# Antibody substitutions at the PPT2 interface

The target was human lysosomal thioesterase PPT2: SYKPVIVVHGLFDSSYSFRHLLEYINETHPGTVVTVLDLFDGRESLRPLWEQVQGFREAVVPIMAKAPQGVHLICYSQGGLVCRALLSVMDDHNVDSFISLSSPQMGQYGDTDYLKWLFPTSMRSNLYRICYSPWGQEFSICNYWHDPHHDDLYLNASSFLALINGERDHPNATVWRKNFLRVGHLVLIGGPDDGVITPWQSSFFGFYDANETVLEMEEQLVYLRDSFGLKTLLARGAIVRCPMAGISHTAWHSNRTLYETCIEPWLS

The starting antibody Fv was: VH: QVQLVQSGAEVKKPGSSVKVSCKASGYTFSSYAISWVRQAPGQGLEYLGFIIPMFYAAMYNEKFKGRVTITADKSTSTAYMELSSLRSEDTAVYYCARVDFWKYGGYPMDVWGQGTMVTVSS VL: DVVMTQSPLSLPVTLGQPASISCRSSQSLVWRDGNTYLNWFQQRPGQSPRRLIYKVSDRDSGVPDRFSGSGSGTDFTLKISRVEAEDVGVYYCMQYTHWPRTFGQGTKLEIK

Computed backbone of the complex, before any changes:
Amino acid sequence: SYKPVIVVHGLFDSSYSFRHLLEYINETHPGTVVTVLDLFDGRESLRPLWEQVQGFREAVVPIMAKAPQGVHLICYSQGGLVCRALLSVMDDHNVDSFISLSSPQMGQYGDTDYLKWLFPTSMRSNLYRICYSPWGQEFSICNYWHDPHHDDLYLNASSFLALINGERDHPNATVWRKNFLRVGHLVLIGGPDDGVITPWQSSFFGFYDANETVLEMEEQLVYLRDSFGLKTLLARGAIVRCPMAGISHTAWHSNRTLYETCIEPWLS
Amino acid sequence: QVQLVQSGAEVKKPGSSVKVSCKASGYTFSSYAISWVRQAPGQGLEYLGFIIPMFYAAMYNEKFKGRVTITADKSTSTAYMELSSLRSEDTAVYYCARVDFWKYGGYPMDVWGQGTMVTVSS
Amino acid sequence: DVVMTQSPLSLPVTLGQPASISCRSSQSLVWRDGNTYLNWFQQRPGQSPRRLIYKVSDRDSGVPDRFSGSGSGTDFTLKISRVEAEDVGVYYCMQYTHWPRTFGQGTKLEIK
């Protein structure tokens, strides 16, 4: 039988968005128990990410307890950050495949398609004023906003991303790294036509330098210092990179070719 | 001139709801936040929550969670605070106040509305 | 919730004399960026509150220089060097380092 699958949704999202993914799993892995977590739906996805991590932790514990052989996580967009933090804070998780589906793992710096209905155009250069304040850090968007032109403010003000990336000192950093390294595989999915994740390489732990030139995962300080285990996972052969062009942000969980290529092989 | 103008006084029965408006003028509404604060007669100030209209997102004091809803309408530059299941201890003056993000660190409550008296009595 | 404790709660002062108001927080108000998010407000009788001081010591535009703020960590002070008749009212400290934002209970300044 197949390991249970837990699905964690993204910003402004709900469990309904994954109906096609559920169909694909049922077709290729019949009998698999799939749970799409119905927490922090819609506007509740704007709540602080640490609050979301705590709520999702409470929901996954009984599922993991019933499956001593292990579980898989499929985590979409903002949900991929929730899941990575979850894997860091749980010393007793039994996750085999952590599948990160177009998630802003190194942060977000862009006027994205869905952010445009919230903001007038060209607001990214000023969003740091809100986000790197006690007001903005109360909302999930700001917990992973990463302005490469205000890196000092990011490093000092981020309540979430700078901590889980090991970019700011934290007393639990060693324990978080140990916990994260218990994962069997880290499957990174994303692509250049996403239209929302900016830069799209954030889904592969790439990000802008101060000149907005994208540095790849292996060029990032957090990788080189092995702050939360990326270098160790890569050396272990546990990181799978699955880029795919032609897929928009809202289509990652409803594209059959993407599922068959990038997800299906990891649902043992 | 920057200004926050609130709706008029209200008298309500216990168990009902009240919705107070706060119309902003003289600045770019979406680029600032609006806080809501109340003051019971002869008492101090109590923080209810705030909204960042740019995010279309509000944060609520847990004491009032489930009873308070804070919204904003960018097209009319108006913020709203609705308090439901009213009790006599909700009798207070309700204020809106602006949070300025164009100065470093976000500077709350540089501009206040005139206040809206809400009286809850049977 | 972070408790903000003001003293005194009632402060009668002779015109032209100094006044000092204390505010103590139950937790440090230093936010992760190193700034301390503590404000002082003045509420004159029958009026909305008015911001006087932000970030402990920074005077708001149009606030007379006889008002000054100081302090760090958990202990903060508002001083009025020479009290004038227009200073009558209630003074509140407020913190916004922590959620929820909380106010002190107020200090009523009166002229003797």

All structures and binding effects described here were computed, and none was measured. Antibody residues carry the prefix H: (heavy) or L: (light), target residues carry none, and numbering is sequential along each chain.

The site was largely helical. Both antibody chains surrounded W135, while CDR-H2 covered a hydrophobic patch including M123, L127, I130 and F139. Charged R43, R47, R129 and E138 lay nearby. Each variant was built on and compared with the template, the best design up to that point.

## The light chain at P134 and W135

L:W31M produced a large predicted loss. The tryptophan had rested against Y132, S133, P134, Q137 and A157, and without it the antibody could not be placed reliably. A flexible methionine probably could not replace that broad, rigid surface.

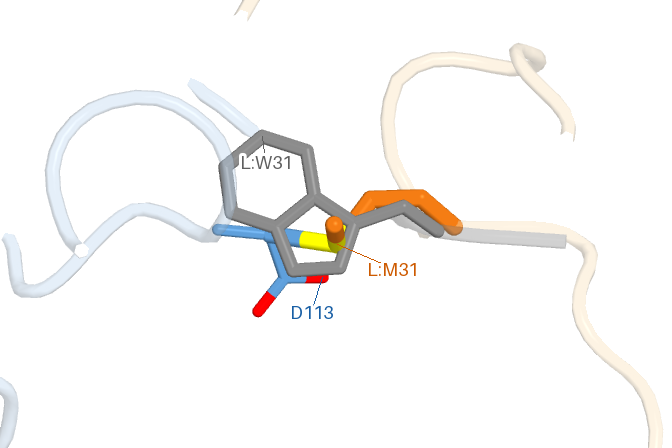
L:W31M near D113, with the earlier antibody overlaid on the new pose (old side chain gray, new orange, target blue). Only one of the repeated predictions is pictured each time, with dashes for its possible hydrogen bonds; the text goes by what most predictions agree on, which may be fewer bonds.

L:Y96S gave a slight predicted gain and became the template. Serine touched W135 as tyrosine had, suggesting that the ring was dispensable. Elsewhere, H:I52 lost its packing against W135 and H:Y56 against R43, so the contacts did not explain the gain.

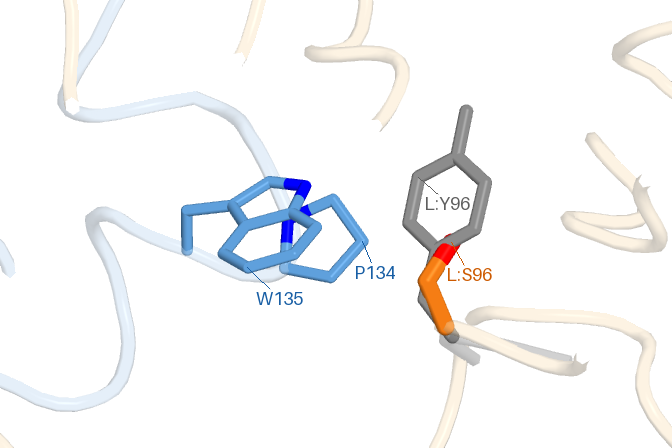
L:Y96S beside P134 and W135.

## The heavy-chain loops, from R129 to R43

With H:F101Q and H:W102D, predicted binding was essentially unchanged, and the template stayed. H:F101 had contacted R129, I130, S133 and W135, whereas glutamine made only a backbone hydrogen bond to R129. Aspartate replaced the tryptophan's packing and backbone bond at R129 with a salt bridge, which may have offset the lost aromatic contacts.

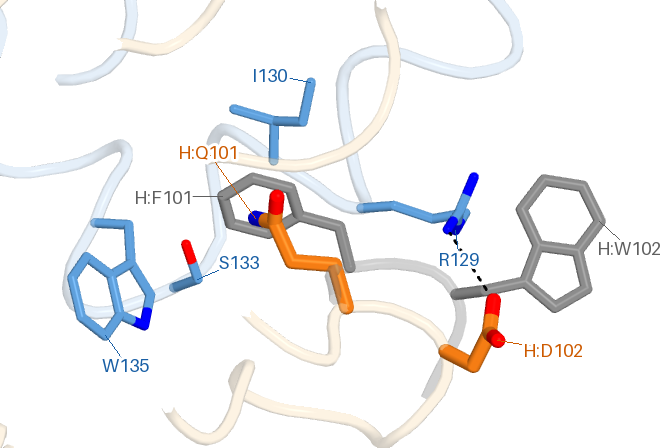
H:F101Q and H:W102D with R129, I130, S133 and W135.

Combining H:Y56W, H:A57N and H:V99F sharply reduced predicted binding. The original residues had contacted R43 and L118, F139, and W135, respectively, but the variant's pose was too uncertain to interpret. Enlarging the small alanine or valine may have crowded the target's aromatic rings.

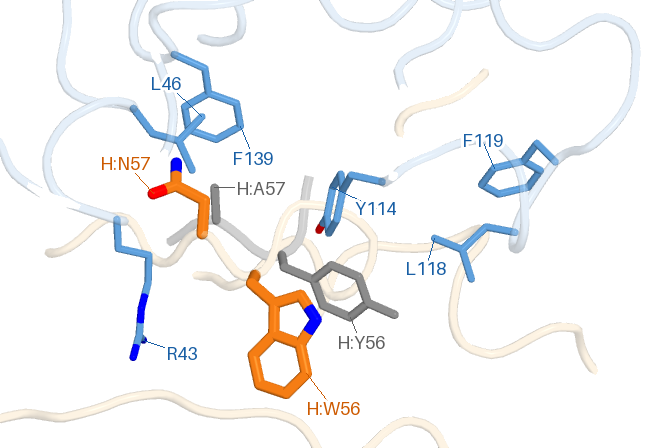
H:Y56W and H:A57N near R43, L118 and F139.

H:M59N, H:W102D and H:K103E slightly improved predicted binding, and all were carried forward. Methionine had lain against E138 and F139; asparagine kept the F139 contact and hydrogen-bonded to R47 and E138, plausibly a better match for this charged edge. H:D102 only grazed R129, while position H:103, previously without a steady partner, brushed Y128, R129 and L153. L:R101 also gained a salt bridge to E138. No single substitution could be credited.

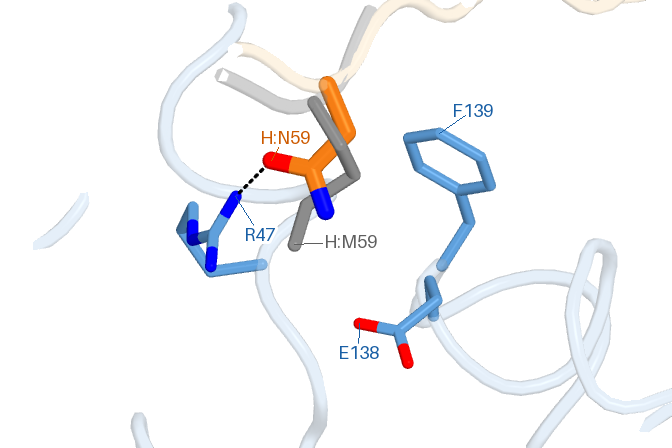
H:M59N with R47, E138 and F139.

## CDR-H2 and the hydrophobic patch

H:F50R with H:Y56Q brought a large predicted loss. H:F50 had nestled against W135, E138 and F139, and H:Y56 against R43, but no dependable pose emerged for their replacements. Burying arginine's charge among aromatic rings was a plausible cause, even with E138 nearby.

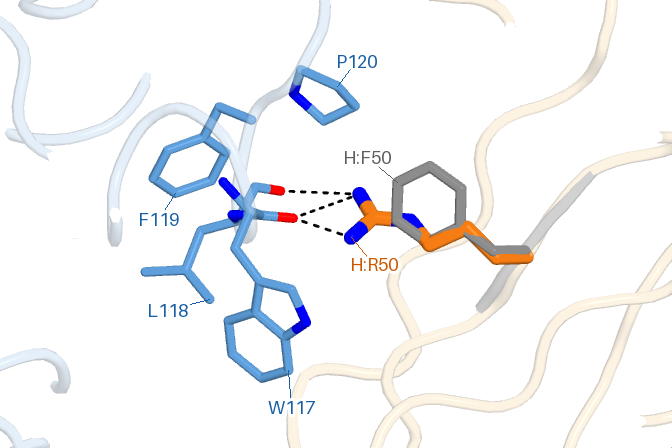
H:F50R with W117, L118, F119 and P120, the earlier antibody overlaid on the new pose.

H:F50L and H:M54V reduced predicted binding. Leucine retained W135 and F139 but no longer reached E138, while valine kept F119, M123 and L127 but lost I130. Neighboring H:F55 also exchanged some partners. The smaller side chains may have filled the patch less well.

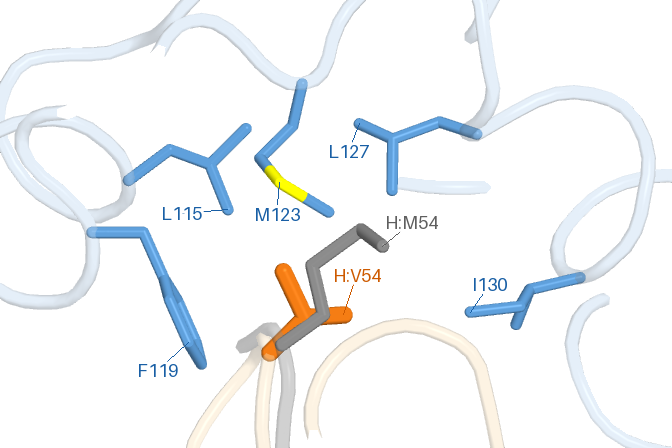
H:M54V among L115, F119, M123, L127 and I130.

Pairing H:M54I with H:Y56E yielded a slight predicted gain and a new template. Isoleucine contacted the same residues as valine had, so losing I130 there was evidently tolerable. Glutamate preserved the backbone hydrogen bond to R43 and replaced tyrosine's packing with a salt bridge. Either the charge pairing or isoleucine's fit could have helped.

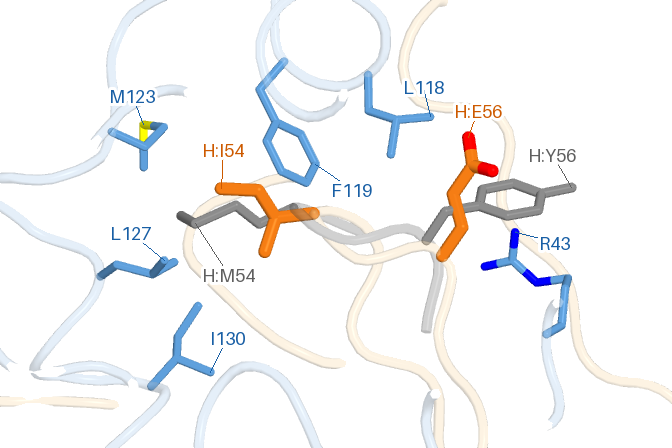
H:M54I and H:Y56E with R43, F119, M123, L127 and I130.

## Around W135 and out to the rim

H:E56Y together with L:S96R greatly reduced predicted binding. Tyrosine gave up the R43 salt bridge and leaned on L118. Arginine lost serine's contact with W135, only skimming P134, and the antibody shifted on the target. Since earlier templates had accommodated H:Y56, a long, charged side chain beside W135 was the likelier cause.

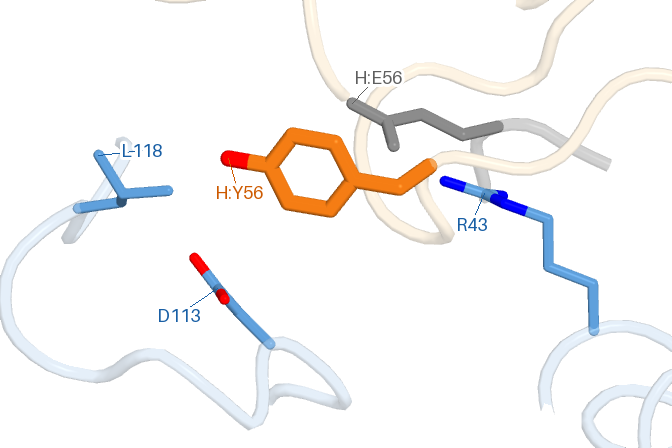
H:E56Y with R43, D113 and L118.

H:E56Y with H:V99E also caused a large predicted loss. The template's residues had supplied the R43 salt bridge and nonpolar contact with W135, while the variant had no trustworthy pose. Position H:99 had now featured in severe losses with both phenylalanine and glutamate, suggesting a need for a small hydrophobic residue, although neither was tested alone.

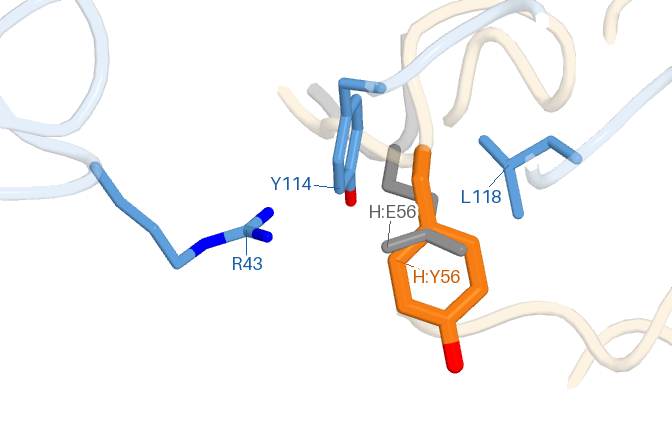
H:E56Y with R43, Y114 and L118.

For H:D102Q and H:G106K, the result was a predicted loss. Glutamine made a backbone hydrogen bond to R129, which aspartate had scarcely reached. Lysine lay against S133, but glycine's backbone hydrogen bond to W135 disappeared, perhaps because the long side chain displaced the loop.

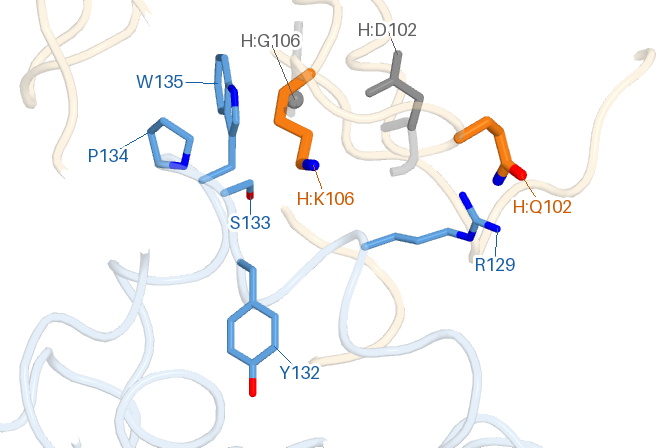
H:G106K and H:D102Q near R129, S133 and W135.

H:F50Y and H:G106S slightly improved predicted binding and entered the template. Tyrosine kept the ring against W135 and F139 while adding hydrogen bonds to E138 and the W135 backbone. Serine hydrogen-bonded to W135 in place of glycine's backbone. However, H:N59 lost its bond to E138 and L:R101 its bond to the P134 backbone, which may have limited the benefit.

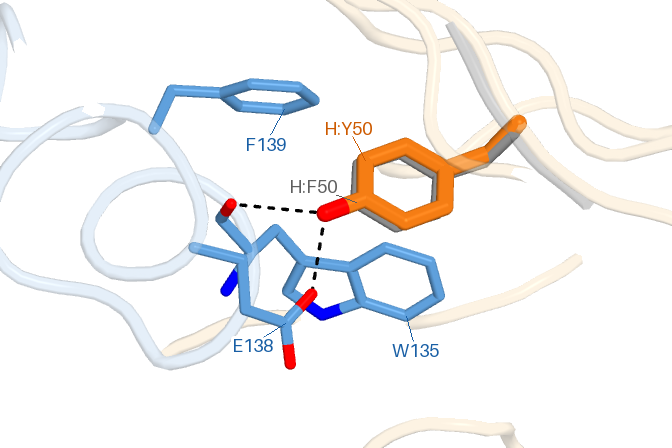
H:F50Y with W135, E138 and F139.

H:E56W left predicted binding about the same and was not kept. The backbone hydrogen bond to R43 survived, while the salt bridge and W117 contact gave way to packing against L118. This position apparently accepted either charge pairing or aromatic contact.

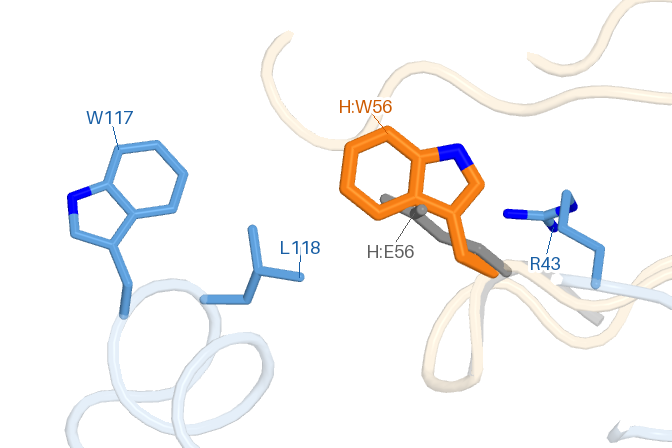
H:E56W beside R43, W117 and L118.

H:S31L with H:P108W made no appreciable difference to predicted binding, so the template stood. Leucine settled against M123 and N126, where serine had only brushed the target. Tryptophan lost proline's W135 contact without finding a stable partner, and H:S106 lost its hydrogen bond. These effects may have cancelled.

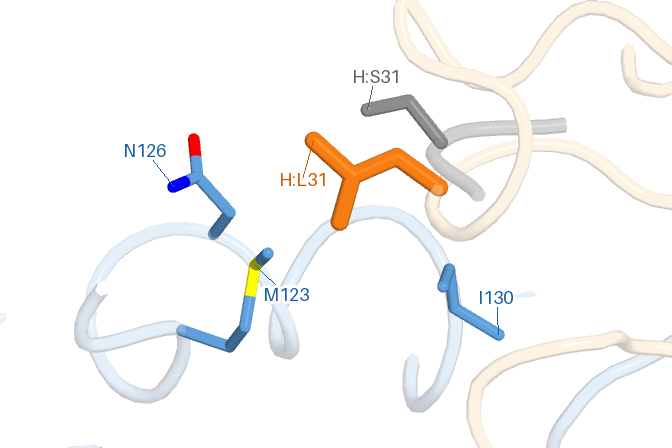
H:S31L with M123, N126 and I130.

After L:S96I, predicted binding was effectively unchanged, and serine was retained. Isoleucine touched P134 as well as W135, while heavy-chain contacts were both gained and lost. Extra nonpolar surface here seemed to offer little.

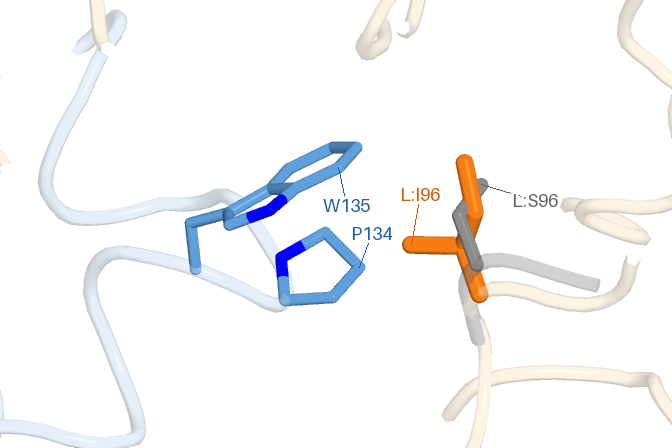
L:S96I beside P134 and W135.

## What PPT2 wanted from a binder

The best design carried L:Y96S, H:F50Y, H:M54I, H:Y56E, H:M59N, H:W102D, H:K103E and H:G106S. Its slight steps added up to a large predicted gain over the start, with a confidently modelled interface.

Its sequence was: VH: QVQLVQSGAEVKKPGSSVKVSCKASGYTFSSYAISWVRQAPGQGLEYLGYIIPIFEAANYNEKFKGRVTITADKSTSTAYMELSSLRSEDTAVYYCARVDFDEYGSYPMDVWGQGTMVTVSS VL: DVVMTQSPLSLPVTLGQPASISCRSSQSLVWRDGNTYLNWFQQRPGQSPRRLIYKVSDRDSGVPDRFSGSGSGTDFTLKISRVEAEDVGVYYCMQSTHWPRTFGQGTKLEIK

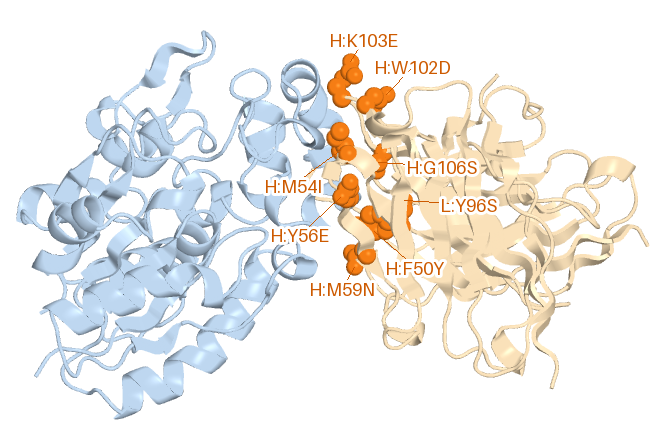
The final complex, with PPT2 pale blue, the antibody pale orange and side chains differing from the start as orange spheres.

The predictions favored a close, largely nonpolar enclosure around W135. That meant an aromatic ring at H:50, apparently best with a hydroxyl, a compact hydrophobic residue at H:99, a small residue at H:106 and an uncharged one at L:96. Tryptophan at L:31, covering the surface around P134, was the clearest preference shown by a lone substitution.

On the hydrophobic patch, the favored design used H:I52, H:I54 and H:F55, with the small H:A57 against F139. At the charged edge, H:N59 met R47 and L:R101 met E138, while H:56 kept its backbone bond to R43 with either an acidic or an aromatic side chain.

The predictions argued against introducing charge at H:50, H:99, H:106 or L:96, adding bulk at H:57 and H:99, or shrinking H:50 and H:54 together. These cautions came from combined substitutions, so the role of each position remained an inference.